# A nanobody against a SnoaL-like domain-containing protein

The starting design was a 123-residue nanobody (VHH) modelled against a SnoaL-like domain-containing protein. All the structures and binding outcomes described here were computed rather than measured.

Target sequence: MTPTEIVTALWDRMQARDWAGVEALLAEDVVVEWPVSAERIVGRDNYLRVNAEYPEGWSIRLLRTVAAGDTVVSEVEVPHETMGIHRVASFWTVWDGRIVAGREYWSELGSDPSPSWRADFVQPM

Starting nanobody: EVQLVESGGGLVQPGGSLRLSCAASGFSSRGSYISWVRQAPGKGLEWIGRIDEDGNTAYNPSLKSLVTISRDNSKNTLYLQMNSLRAEDTATYYCARVEFPNKPSPFGAKIYWGQGTTVTVSS

Folding the sequences together gives this model.
């Protein structure tokens, strides 16, 4: 599998709740960083558990991927039926057919107060 | 004990407006918020928006122009104002309290549901 195919499969298998299939894409000692909350997830088992135990009601919508060598960036939207809509930009490092590192920037849609100082320069998406 | 009771549903003409209420008791700890959620007949749940203890809101971008969430702390009541209603807005509307005992951790999040109030938009 190419690095892009591995990252696409990661999100497809998460959407399917195919946790064994997600496990197969990850290095045992993978580290995923979450800079927005200043957290890191150390190890494949912890990363699987965090995602598998997230309260149900979420879905995955892969918006795009960009690849440069062993680095793949994915842009994903994650709607949740009760907990809001999030977007995540994830920087993945792929080596020897597995994800060995990740850095994910999680953002909640609609939480920026949209202050008046920029009102004349912006419009809704 | 946490209790959520929605009210204000009913039959409304297309283009009309309606304000739903959510009476909330067992008031929240830090890190909680209340969401408005709807379920059209035969469809899945759709998140409308939320409001926290400080009055900060977030909205589903597809619905932001049609809805406003507000609160009246003196009455422990939240409101969902809906304008320019269409037949596709026919749904059961719920308020749901989301508590994060160890925020921002996904472990231990608790969701308390109201019973819902039905809105029918029909000519």
């Amino acid at each position: 599998m190419t690095p892009t195919e591995i990252v696409t499969a990661l999100w497809d298998r998460m959407q399917a709740r195919d946790w064994a299939g997600v496990e197969a894409l990850l290095a045992e000692d993978v580290v995923v960083e979450w800079p927005v909350s200043a957290e890191r997830i150390v190890g494949r088992d912890n990363y699987l558990r965090v995602n598998a135990e997230y309260p149900e009601g979420w879905s995955i919508r892969l918006l795009r991927t960009v690849a440069a060598g062993d680095t793949v960036v994915s842009e994903v939207e994650v709607p949740h039926e009760t907990m809001g809509i999030h977007r995540v930009a994830s920087f993945w490092t792929v080596w020897d057919g597995r994800i060995v590192a990740g850095r994910e920037y999680w953002s909640e849609l609609g939480s920026d107060p949209s202050p008046s100082w920029r009102a004349d320069f912006v419009q809704p998406m | 004990e946490v209790q959520l009771v929605e009210s204000g549903g009913g039959l409304v003409q297309p283009g009309g407006s309606l304000r739903l209420s959510c009476a909330a008791s067992g008031f929240s700890s830090r890190g909680s918020y209340i969401s408005w959620v709807r379920q059209a007949p035969g469809k899945g749940l759709e998140w409308i928006g939320r409001i926290d203890e400080d009055g900060n809101t977030a909205y589903n971008p597809s619905l932001k122009s049609l809805v406003t969430i507000s609160r009246d702390n003196s009455k422990n009541t939240l409101y969902l104002q809906m304008n320019s209603l269409r037949a596709e807005d026919t749904a059961t509307y719920y308020c749901a309290r989301v508590e994060f005992p160890n925020k921002p951790s996904p472990f231990g999040a608790k969701i308390y549901w109201g019973q819902g109030t039905t809105v029918t938009v029909s000519s």

Residues are numbered sequentially along each chain, not by an antibody scheme, and belong to the nanobody unless labelled as the target's.

The nanobody sat against the target loop running from Glu81 to Gly84. Framework residues Val37, Leu45, Trp47, Asn60 and Trp113 lay along this loop and the adjoining target Ile85, and Ser35 hydrogen-bonded to the backbone of target Thr82. In CDR3, Ile111 also met target Thr82, Val98 and Phe100 rested on target Met83, and Pro106 and Phe107 reached a patch formed by target Val50, Glu53 and Tyr54. In CDR2, Arg50 made a salt bridge with target Glu108, and Ala58 lay against target Ser111.

## CDR3 and the surface around target Met83

The first mutant combined Y33Q in CDR1 with F107W in CDR3, and its predicted binding was weaker. Gln33 only grazed target Thr82 and Met83, as tyrosine had, and Trp107 kept the phenylalanine's contacts with Val50 and Glu53 on a target helix. The contacts did not explain the loss or point to either mutation.

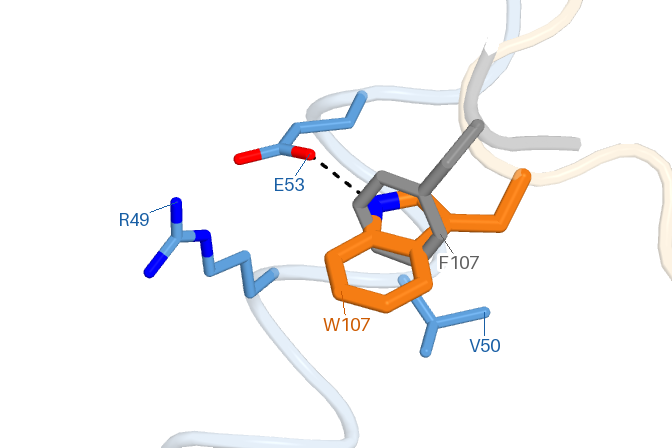
F107W beside target Arg49, Val50 and Glu53, with the old side chain in gray, the new one in orange and target residues in blue. Throughout, dashed lines are the polar contacts of just the one model drawn; the text follows the consensus of the predictions, so the two can differ.

V98N, in CDR3, was predicted to be deleterious. Valine had offered target Met83 a small hydrocarbon surface, and the mutant could not be placed reliably on the target. A polar amide was probably a poor partner for methionine, since burying it sacrifices hydrogen bonds to water.

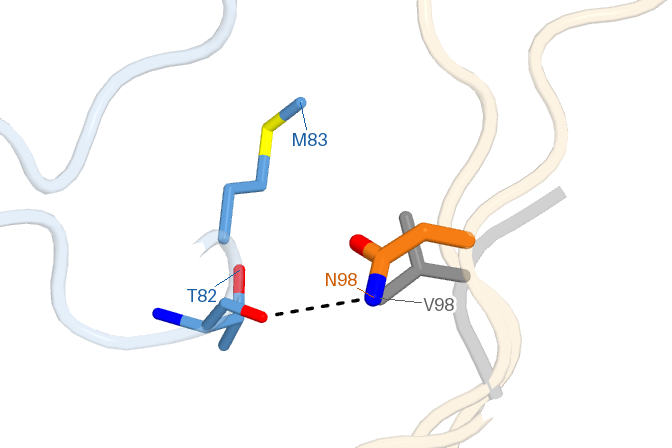
V98N beside target Thr82 and Met83.

Further along CDR3, A109W was predicted to be neutral. Alanine had just reached target Pro55, whereas tryptophan lay against both target Pro55 and Met83. Pro106 exchanged target Tyr54 for Glu53, while Phe100 lost target Met83 and Phe107 lost target Val50. The gains and losses may have cancelled, and the mutation was not kept.

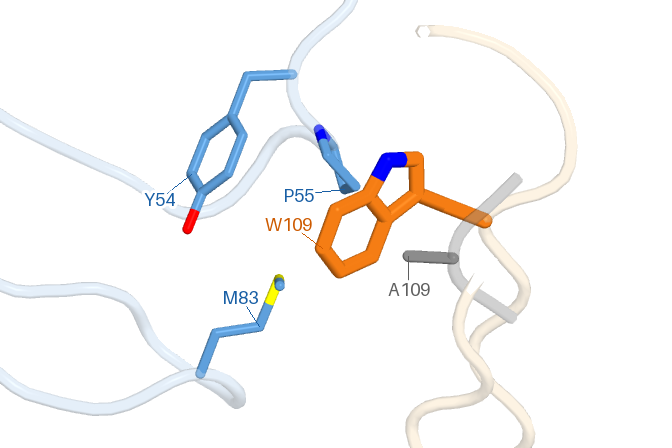
A109W with target Tyr54, Pro55 and Met83.

## Arg50 and target Glu108

Pairing R50E in CDR2 with A109K made predicted binding much weaker, and no dependable model of the complex emerged. R50E replaced the positive partner of target Glu108 with a like charge, while A109K put a charge near the nonpolar target Pro55. Either could have been costly.

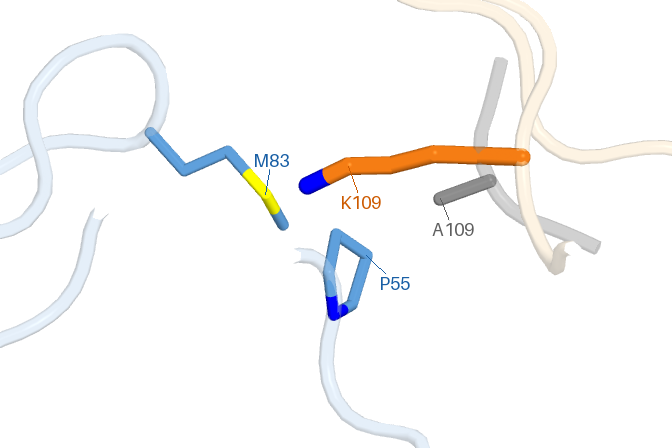
A109K near target Pro55 and Met83, with the mutant laid onto the earlier design's pose.

A mutant carrying Y33R and R50I had weaker predicted binding, and its position on the target was uncertain. Isoleucine could not preserve the salt bridge to target Glu108, and Arg33 brought a charge where an aromatic ring had skimmed target Thr82 and Met83. Their effects could not be separated.

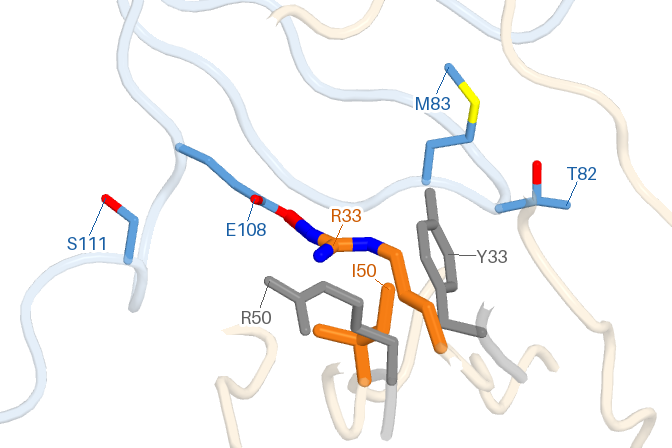
Y33R and R50I with target Thr82, Met83, Glu108 and Ser111.

R50H together with F107W was predicted to be deleterious, again without a reliable binding geometry. Histidine, shorter than arginine and mostly uncharged at neutral pH, was probably a poorer partner for target Glu108, although the bulkier Trp107 may have contributed. The starting nanobody remained the best design so far.

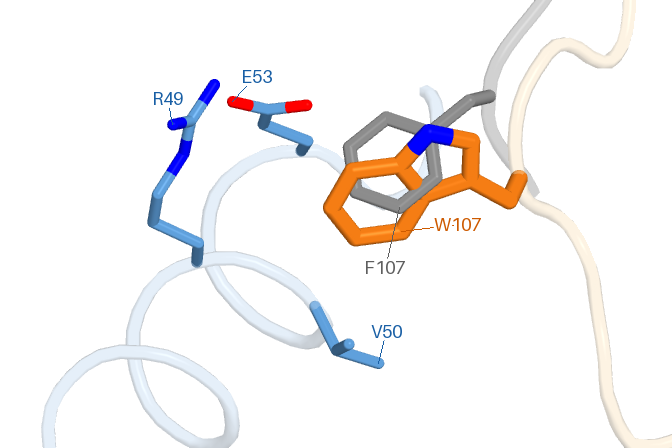
F107W near target Arg49, Val50 and Glu53.

## The flanks of the site

With F107P alone, predicted binding was stronger, and this mutant became the best design so far. Phenylalanine had covered target Val50 and Glu53, but proline only brushed the latter, and Pro106 lost its contact with target Tyr54. These changes did not account for the gain. Proline restricts the backbone, so an effect on the shape of CDR3 was one possibility.

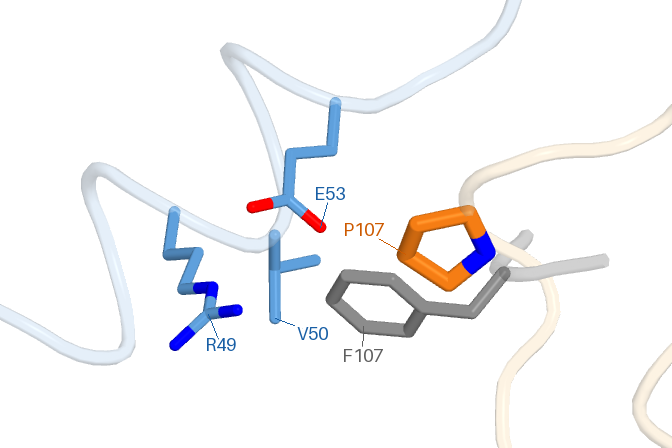
F107P beside target Arg49, Val50 and Glu53.

On that background, A58H in CDR2 left predicted binding about the same and was not retained. Alanine's packing against target Ser111 gave way to glancing contacts with target Glu108, Gly110 and Ser111, and Arg50 gained a hydrogen bond to the backbone of target Met83. The looser local fit may have offset the new bond.

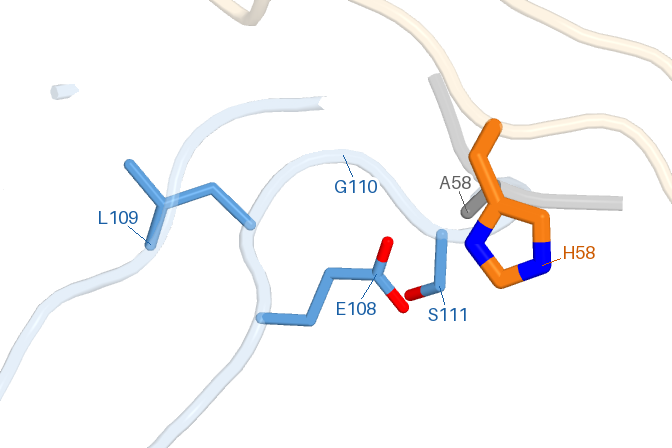
A58H alongside target Glu108, Leu109, Gly110 and Ser111.

## CDR1 and the base of CDR3

The CDR3 pair V98L and F100P weakened predicted binding relative to the best design so far. Leucine still rested on target Met83, but Pro100 made no lasting contact where phenylalanine had met the same residue. Loss of the ring was a plausible cause, though the larger leucine or a changed backbone could also have mattered.

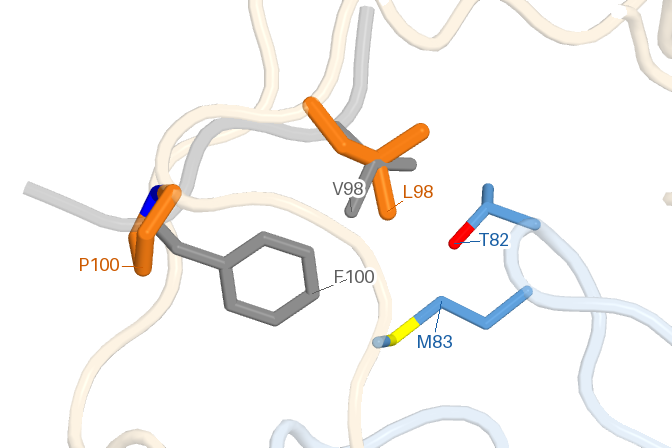
V98L and F100P beside target Thr82 and Met83.

Y33L with I111L was predicted to be strongly deleterious. In the best design so far, Tyr33 leaned on target Met83 and Ile111 on target Thr82, whereas the mutant had no well-defined placement. Both replacements were hydrophobic, which suggested that shape mattered at one or both positions.

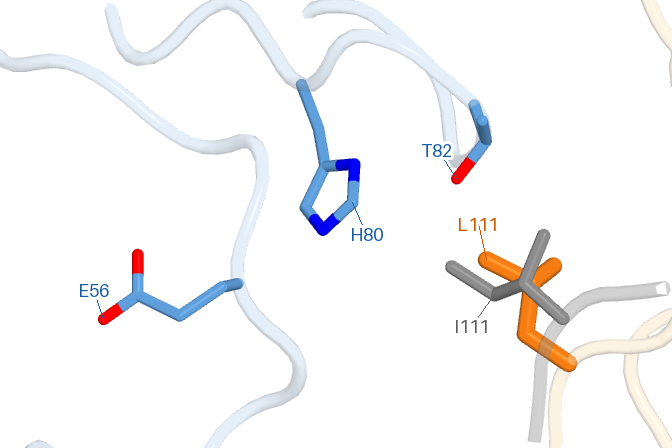
I111L among target Glu56, His80 and Thr82.

The charge reversal R30E in CDR1 was predicted to be neutral and was not carried forward. Neither side chain had a persistent contact with the target, which probably explained why such a large chemical change was tolerated.

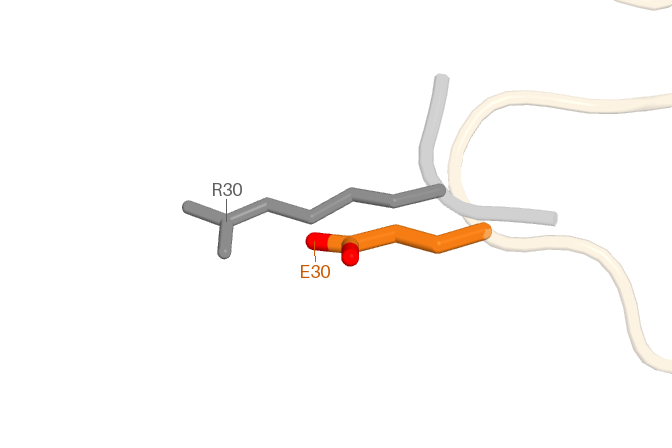
R30E, with no target residue close enough to be drawn.

Predicted binding was much weaker with V98Y. Valine had fitted against target Met83, but the mutant gave no trustworthy arrangement of the complex. Taken with V98N, this suggested a snug, nonpolar site that suited neither an amide nor a large phenolic ring.

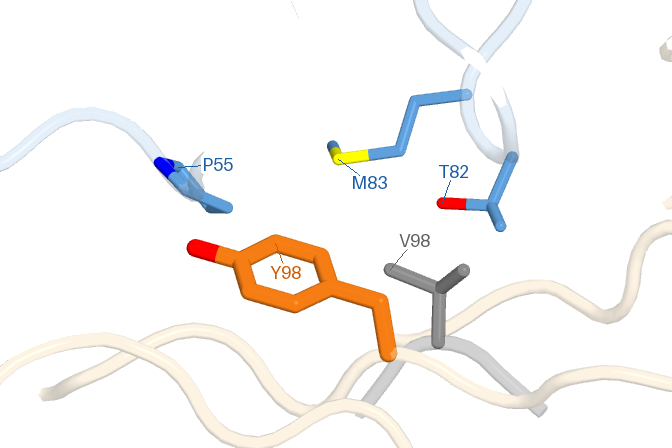
V98Y with target Pro55, Thr82 and Met83.

Y33F left predicted binding essentially unchanged. Phenylalanine lay against target Met83 as tyrosine had, so the hydroxyl appeared dispensable. Every mutant lacking an aromatic ring here had fared worse, but each had carried a second mutation. Tyr33 stayed.

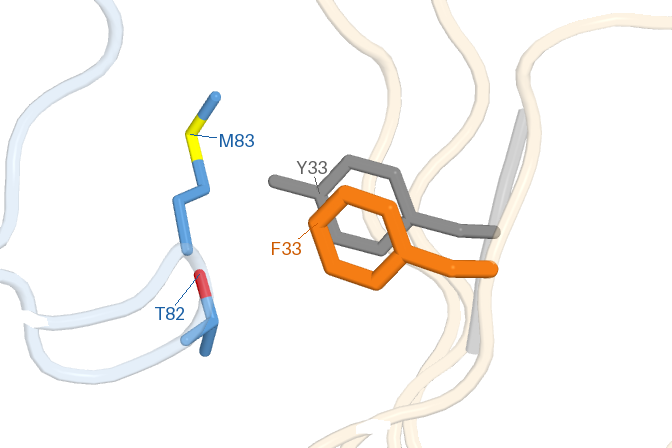
Y33F beside target Thr82 and Met83.

## The target's Leu109 loop and Val50 helix

A58N was predicted to be beneficial, and it joined Pro107 in the best design so far. Where alanine had simply touched target Ser111, asparagine hydrogen-bonded to target Glu108 and the backbone of target Leu109, and settled against target Gly110. Its compact amide apparently had a reach and geometry that histidine had lacked.

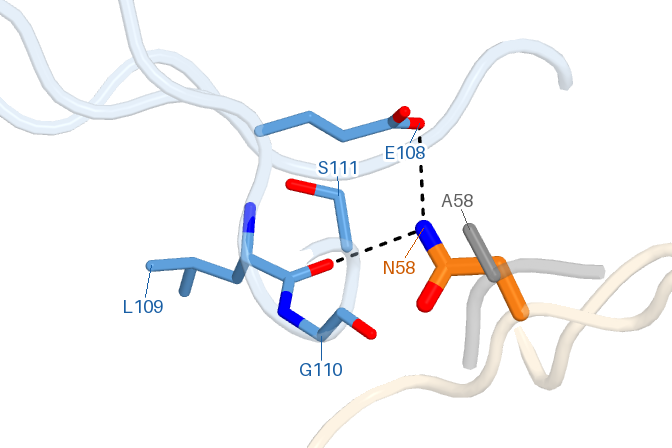
A58N alongside target Glu108, Leu109, Gly110 and Ser111.

Combining S29V in CDR1 with the reversion P107F gave stronger predicted binding, and both were carried forward. Position 29 made no stable target contact as either residue. Where proline had only brushed target Glu53, Phe107 spread across target Val50, Glu53 and Tyr54. Pro106 gained target Tyr54 and Pro55, while Val37 and Val98 lost contact with target Thr82.

The broader packing may have helped, but the opposite mutation, F107P, had also been predicted to be beneficial. The preference at position 107 might have depended on Asn58, or Val29 might have acted indirectly, so neither mutation could take sole credit.

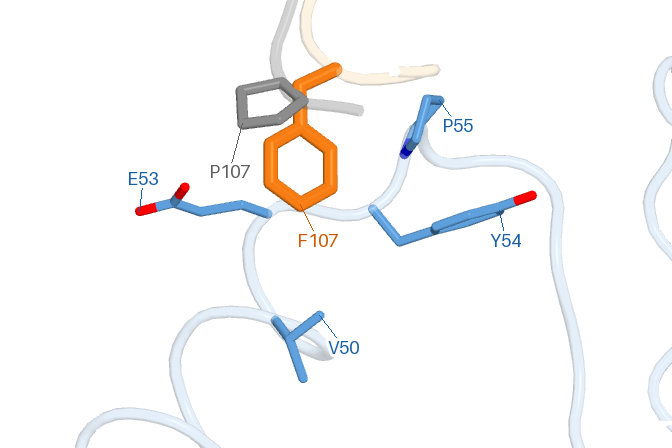
P107F with target Val50, Glu53, Tyr54 and Pro55.

N58S was predicted to be strongly deleterious. In the best design so far, Asn58 hydrogen-bonded to the backbone of target Leu109 and lay against target Gly110, whereas serine scarcely reached either. Tyr33 gained a hydrogen bond to the backbone of target Met83 and Val37 regained target Thr82, without making up the loss. Although polar, serine was probably too short for this site.

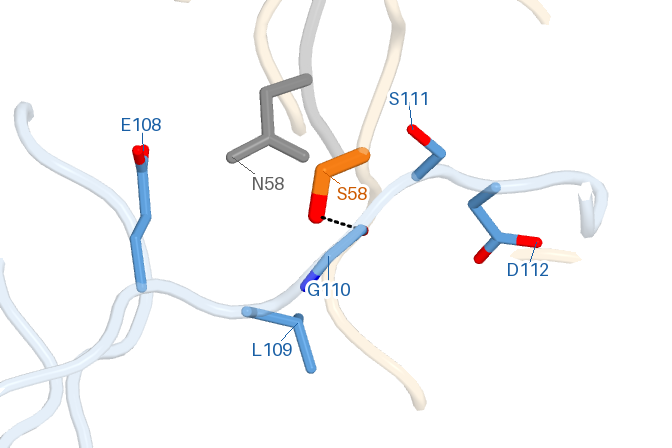
N58S alongside target Glu108, Leu109, Gly110, Ser111 and Asp112.

## The interface as a whole

The best design overall differed from the start by S29V and A58N, position 107 having returned to phenylalanine. Its predicted binding was much stronger than that of the starting nanobody, and its interface was modelled with confidence.

Final nanobody: EVQLVESGGGLVQPGGSLRLSCAASGFSVRGSYISWVRQAPGKGLEWIGRIDEDGNTNYNPSLKSLVTISRDNSKNTLYLQMNSLRAEDTATYYCARVEFPNKPSPFGAKIYWGQGTTVTVSS

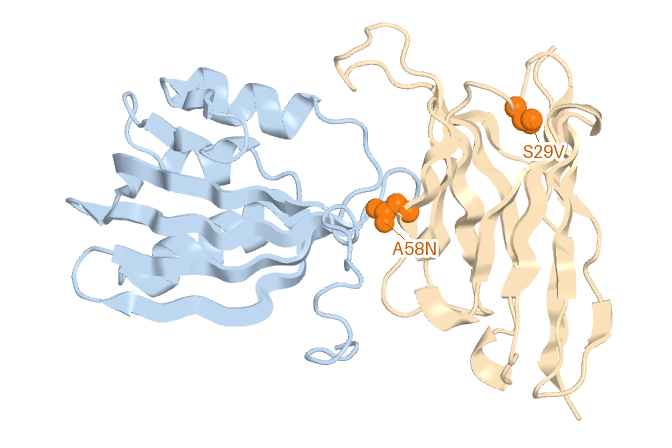
The whole final complex, with the target in pale blue, the nanobody in pale orange and the side chains that differ from the start as orange spheres.

The predictions favored a largely nonpolar surface around target residues Glu81 to Ile85. Leu45, Trp47 and Trp113 lined it, with the polar Ser35 and Asn60 alongside, although none of these was varied. Near target Met83, the compact Val98 was preferred to a polar or bulky residue. Double mutants gave less direct support for keeping Phe100, Ile111 and an aromatic ring at position 33.

Against the target helix and the loop after it, the favored design used Pro106, Phe107 and Ala109. Proline also served at 107 in an earlier background, while tryptophan there appeared only in mutants with weaker predicted binding. Extra bulk at 109 brought no predicted benefit.

Along target Glu108 to Gly110, the predictions favored specific polar partners: arginine at 50 for the salt bridge, and asparagine at 58 to reach the target backbone. They argued against shortening Asn58 to serine and, on the evidence of double mutants alone, against removing or reversing the charge of Arg50.